The target is the phage gp6-like head-tail connector protein from Psychrobacter.

Target sequence: MITSSITLDQAKSHLRVMHTIDDAYIAGLIPTAHRLIADEIDRELTEDICLTPTGELSESLRHAALLVIGDLYQNREAQQTEQLHMNHALERLLNKYRKMGV

Starting binder sequence: SSSSEDEDSPAGKKKRKEILKIQKRLQKLYYKQPDYQATEEDLAQIEEIMKYYKNLKKFKKYYSKKMAYHLMSNLKDIVERRLAEQAAAQQQ

None of these binders has been made or tested; their structures and binding effects are all computed predictions.

## Design 1: L20N and H70V

The starting binder is the first working design. Its L20, in helix 1, touches target Q79. Its H70, in helix 3, lies against target R35, L36 and D39 and hydrogen-bonds to D39. Under L20N and H70V, the interface is predicted to become much weaker, and both are dropped. No reliable bound structure emerges. Valine may be too short to cover the surface that histidine spans, but either mutation could be responsible.

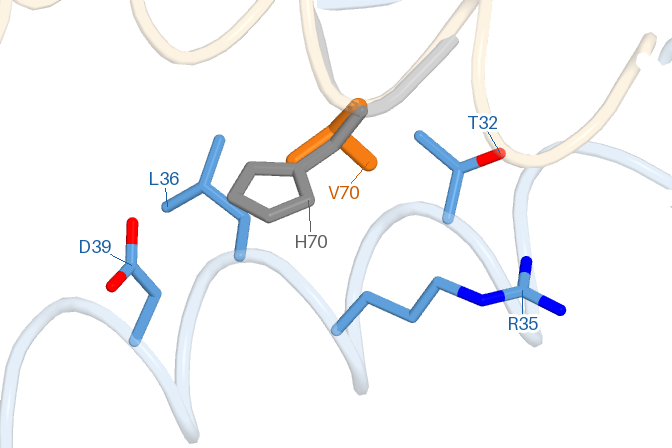
H70V, overlaid on the earlier pose near target R35, L36 and D39, with the old side chain gray, the new one orange and target residues blue. The close-ups each come from a single predicted structure, whose polar contacts are dashed; the description keeps to bonds found in a majority of the models.

## Design 2: Y63F

Binder Y63, in helix 3, nestles among target L36, D71, L84, H85, M86 and L90 and hydrogen-bonds to D71. With Y63F, predicted binding deteriorates sharply relative to the working design, which is kept. The binder has no dependable placement. Only a hydroxyl has been removed, which suggests that a ring in this largely nonpolar site needs a polar tip to pair with the aspartate.

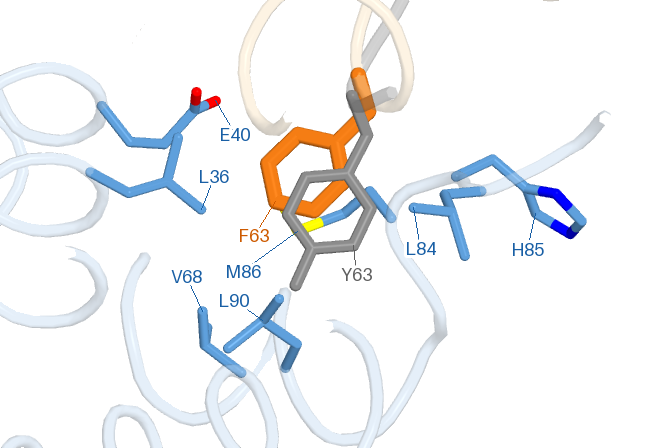
Y63F among target L36, L84, H85, M86 and L90.

## Design 3: Y63L and H70Y

Y63L replaces the same tyrosine, while H70Y replaces the histidine bonded to target D39. Relative to the working design, the pair is predicted to weaken the association and is set aside.

L63 touches target L36 and M86 and forms a backbone hydrogen bond with L84, but no longer reaches D71 or L90. Y70 retains target R35 and L36 without D39. Among other shifts, binder K66 gains a salt bridge to target D39, and binder K32 approaches the like charge of target R76. The less complete fit at 63 is a plausible cause.

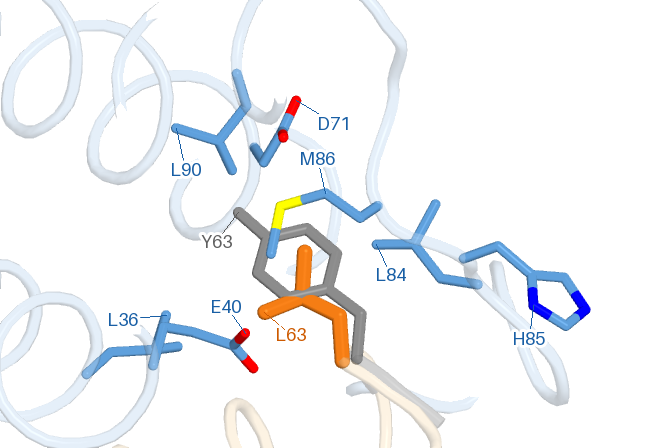
Y63L with target L36, D71, L84, M86 and L90.

## Design 4: Y63P and D77R

Y63P removes the ring that reaches target D71, and D77R changes a helix 3 aspartate salt-bridged to target R35. Under these mutations, the modelled interface becomes far weaker, so neither is kept. The complex is too uncertain to yield contacts. Proline cannot fill the tyrosine's space, and arginine at 77 would face another positive charge; both could contribute.

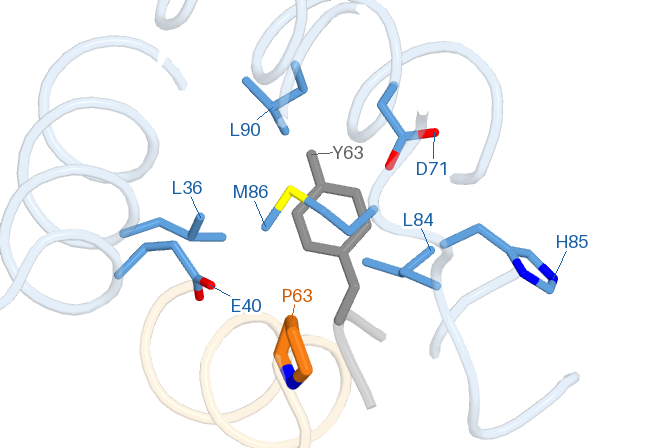
Y63P beside target L36, D71, L84 and M86.

## Design 5: K32F and L71S

Binder K32, in helix 1, forms a salt bridge with target D22 and a hydrogen bond to the I21 backbone. Binder L71, in helix 3, rests on target T32 and L72. For K32F with L71S, predicted binding falls far below that of the working design, and both are discarded. No convincing pose is found. A small polar serine would leave the leucine's nonpolar patch poorly covered, although its effect is not isolated.

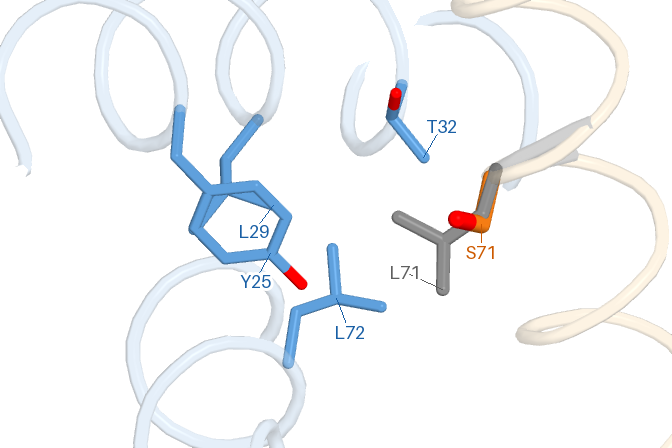
L71S overlaid on the earlier pose, near target T32 and L72.

## Design 6: N74L

Binder N74, in helix 3, hydrogen-bonds to the backbone of target G28. Relative to the working design, N74L is predicted to weaken the association greatly and is not retained. The model cannot place the binder with confidence. Leucine is close to asparagine in size but has no polar group, so the site probably needs a partner for the backbone that glycine leaves exposed.

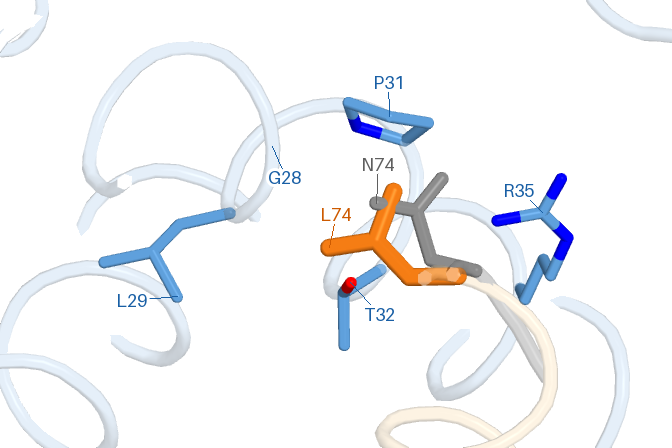
N74L overlaid on the earlier pose, near target G28, P31, T32 and R35.

## Design 7: Y63L

Here leucine replaces binder Y63, the partner of target D71, with no accompanying mutation. Under Y63L, the interface is expected to become weaker, and tyrosine stays.

L63 touches target L36, H85 and M86 and bonds to L84 through the backbone, but misses D71 and L90. This loss could account for design 3 as well. Leucine fares less badly than phenylalanine although both lack the hydroxyl, perhaps because the shorter side chain avoids pressing a nonpolar surface against the aspartate.

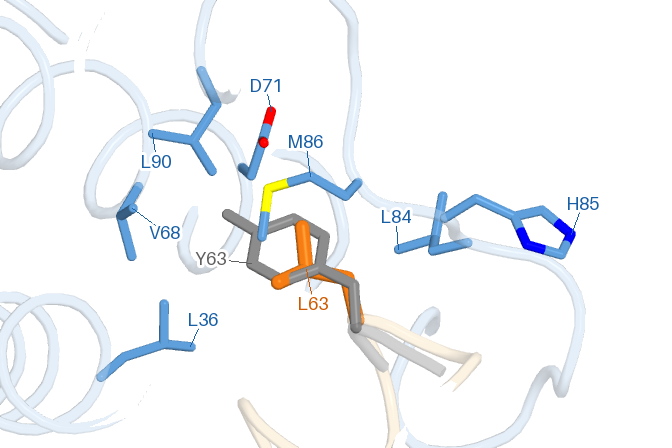
Y63L with target L36, D71, H85, M86 and L90.

## Design 8: K13R and K32N

Both positions lie in binder helix 1. K13 makes no lasting target contact, while K32 engages target I21 and D22. With K13R and K32N, predicted binding improves, and this becomes the working design.

Neither new residue touches the target consistently, so the contacts do not explain the gain. The K32 salt bridge appears dispensable, which shifts suspicion in design 5 toward L71S without clearing phenylalanine at 32.

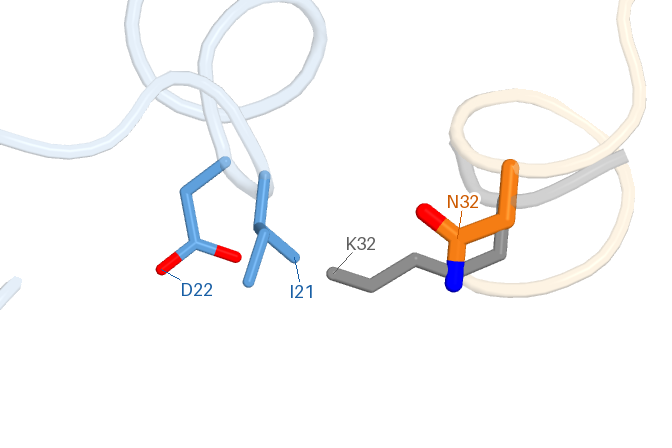
K32N near target I21 and D22.

## Design 9: L20F

In the current working design, binder L20 leans against target Q80. Relative to that design, L20F leaves the predicted association about the same and is not adopted. F20 meets target Q79 instead, while binder L71 loses its own contact with Q79. The larger side chain seems to redistribute contact along this target loop without adding to it.

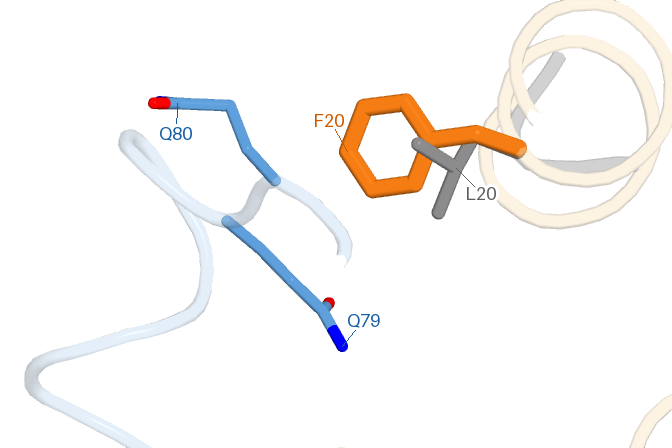
L20F beside target Q79 and Q80.

## Design 10: Y53F and A68K

Neither Y53, in binder helix 2, nor A68, in helix 3, touches the target steadily. Under Y53F and A68K, the predicted interface becomes much weaker, and the working design stands. There is no trustworthy complex, and no lost side-chain contact to blame. A68 sits between interface residues of its helix, where a long charged lysine might crowd the target; Y53F might instead disturb the binder's fold.

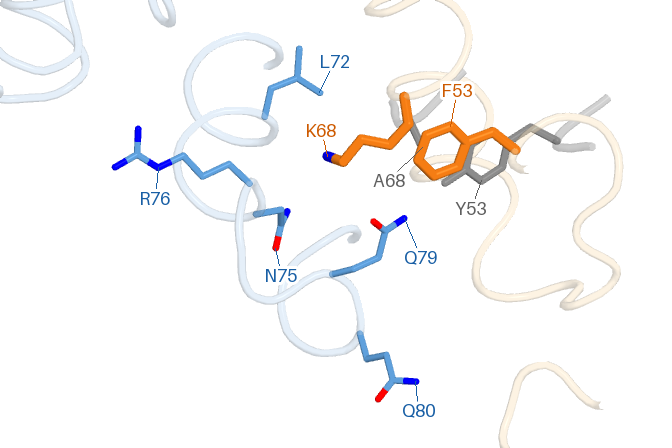
A68K and Y53F, with target L72, N75, R76, Q79 and Q80.

## Design 11: A68V and L71I

A68V enlarges the same alanine, and L71I reshapes the leucine that now meets target T32, L72 and Q79. For this pair, computed binding deteriorates severely relative to the working design, and both are dropped. The binding mode is unresolved. Both new side chains remain nonpolar but branch next to the backbone, which suits helices less well and may spoil a close fit.

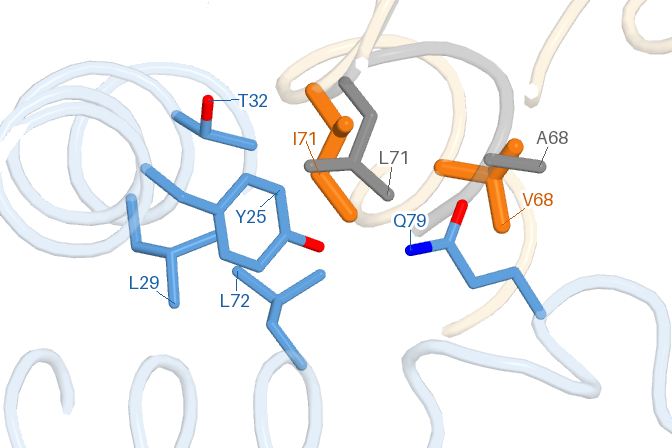
L71I and A68V overlaid on the earlier pose, near target T32, L72 and Q79.

## Design 12: M67R and A68V

Binder M67, in helix 3, contacts target L36, D71, L72 and L84; its neighbor A68 has no steady partner. Relative to the working design, M67R with A68V is predicted to weaken the association greatly, and neither is carried forward. No credible pose results. Arginine would bring a charge among leucines, perhaps at a cost that target D71 cannot offset. However, A68V is shared with design 11 and could underlie both results.

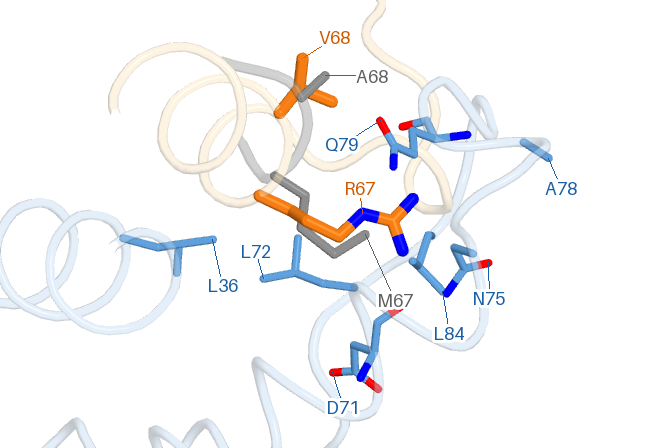
M67R and A68V overlaid on the earlier pose, near target L36, D71, L72 and L84.

## Design 13: K65Y

Binder K65, in helix 3, only grazes target E82. Under K65Y, the interface is predicted to become stronger, and the mutation enters the working design.

Y65 lies against target Q83 and hydrogen-bonds to it. Binder D8 also bonds to Q83 and is no longer close to the like-charged target E82. Binder S64 gains hydrogen bonds to the target L84 backbone, though binder L71 loses target Q79. Tyrosine offers glutamine both a flat face and a polar group, and probably helps seat this loop against the binder.

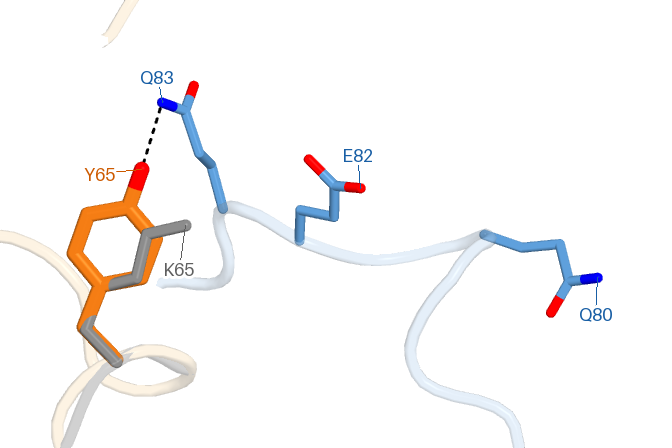
K65Y beside target Q80, E82 and Q83.

## Design 14: Y63P and M67H

Binder Y63 still occupies its site beside target D71, now with a backbone bond to L84, and binder M67 touches target L36, D71 and L72. With Y63P and M67H, predicted binding deteriorates sharply, leaving the working design in place. The binder's position is again uncertain. Proline at 63 recurs from design 4 and may suffice to explain this, so little can be concluded about histidine at 67.

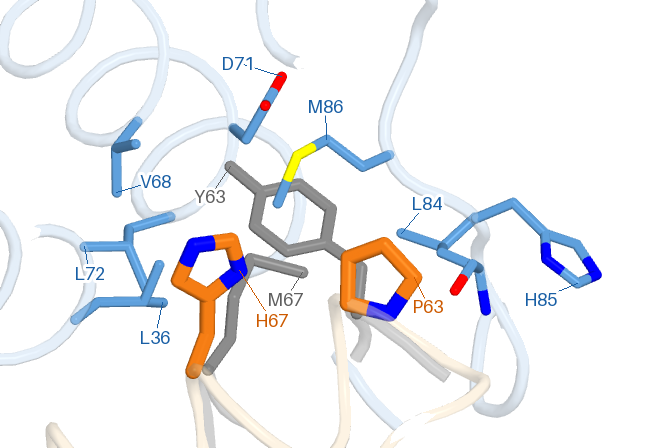
Y63P and M67H overlaid on the earlier pose, near target L36, D71, L72 and L84.

## Design 15: Q23I and Q27L

In binder helix 1, Q23 has no persistent target contact and Q27 just brushes target Y25. Relative to the working design, Q23I with Q27L is predicted to strengthen the association, and both are carried forward.

L27 settles against target Y25, I23 has no steady partner, and binder M67 loses contact with target L36. A nonpolar side chain against the aromatic ring is a plausible source of the gain, but the two mutations are not separated.

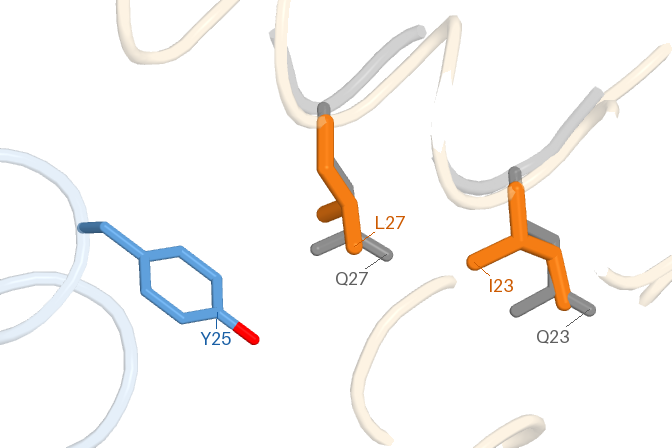
Q27L and Q23I with target Y25.

## Design 16: Y31L and S64W

Binder Y31, in helix 1, covers target A24, Y25 and G28. Binder S64, in helix 3, touches target L84 and hydrogen-bonds to the backbone of E82 and L84. Under Y31L and S64W, the modelled interface becomes far weaker, and both are rejected.

L31 reaches only target Y25, and W64 touches target L84 without the hydrogen bonds. Binder Y65 loses target Q83, and binder K61 loses target H85. Tryptophan probably displaces the loop that serine holds close, while the reduced coverage at 31 may add to the loss.

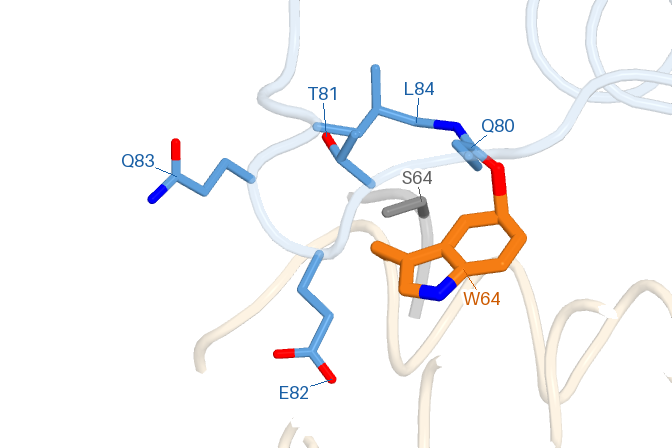
S64W beside the target loop from Q80 to L84.

## Design 17: H70F

Binder H70 still spans target R35, L36 and D39, hydrogen-bonding to the last. For H70F, predicted binding remains essentially unchanged relative to the working design, which keeps histidine.

F70 covers the same residues without that bond, and the backbone of binder S73 gains a hydrogen bond to target R35. A ring lying across this surface may therefore matter more than the bond to D39.

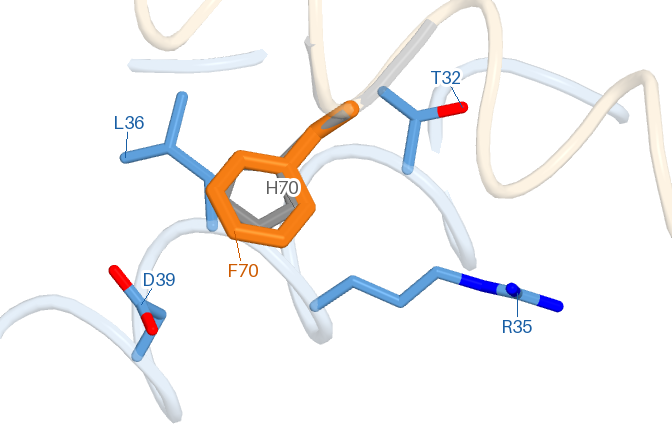
H70F against target R35, L36 and D39.

## Design 18: Y31W and S73D

Binder Y31 rests on target A24, Y25 and G28, while S73, in helix 3, makes only glancing contact with target R35. Relative to the working design, Y31W with S73D is predicted to weaken the association greatly, and neither is kept.

W31 retains target Y25 and G28 but loses A24. D73 forms a salt bridge with target R35, while binder N74 loses its hydrogen bond to R35 and its contact with target P31. The aspartate may draw the arginine away from N74, or the larger ring may shift the fit. Either way, an added salt bridge does not guarantee a gain.

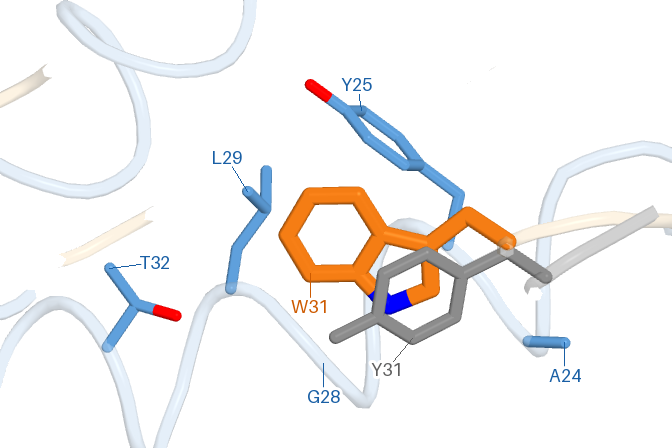
Y31W near target A24, Y25 and G28.

## What the target asks of a binder

The best design overall is design 15, carrying K13R, Q23I, Q27L, K32N and K65Y. It is predicted to bind far better than the starting binder, with a confidently modelled interface.

Final binder sequence: SSSSEDEDSPAGRKKRKEILKIIKRLLKLYYNQPDYQATEEDLAQIEEIMKYYKNLKKFKKYYSYKMAYHLMSNLKDIVERRLAEQAAAQQQ

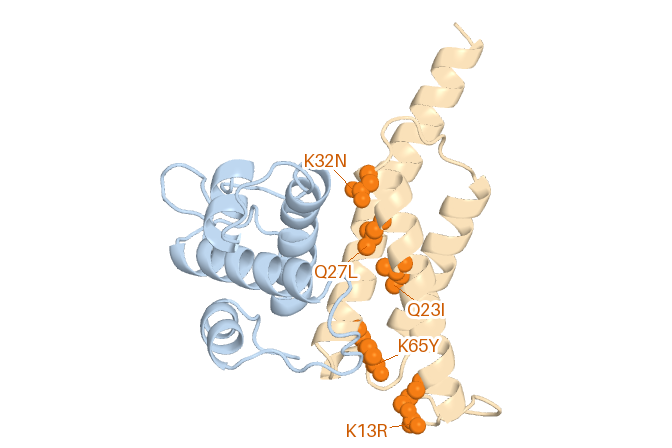
The whole final complex, with the target pale blue, the binder pale orange and side chains that differ from the start shown as orange spheres.

The predictions favor an interface carried by binder helix 3. The clearest preferences, from single mutations, are tyrosine at 63, filling a nonpolar site and bonding to target D71; asparagine at 74, bonding to target G28 and R35; and tyrosine at 65, against target Q83. Position 70 accepts a histidine or phenylalanine ring.

Paired mutations argue more tentatively for a small serine at 64 against the target loop backbone, alanine at 68, and nonpolar M67 and L71 against target L72. In helix 1, they favor L27 and Y31 around target Y25. The final model also retains salt bridges from binder R16, K66 and D77 to target E82, E40 and R35, respectively, though none is tested alone.

The predictions disfavor shortening Y63 or removing its hydroxyl, and making position 74 nonpolar. Bulk at 64 or 68, resizing Y31, and a charge at 67 or 73 each occur only in pairs predicted to bind much more weakly, and are best treated with caution.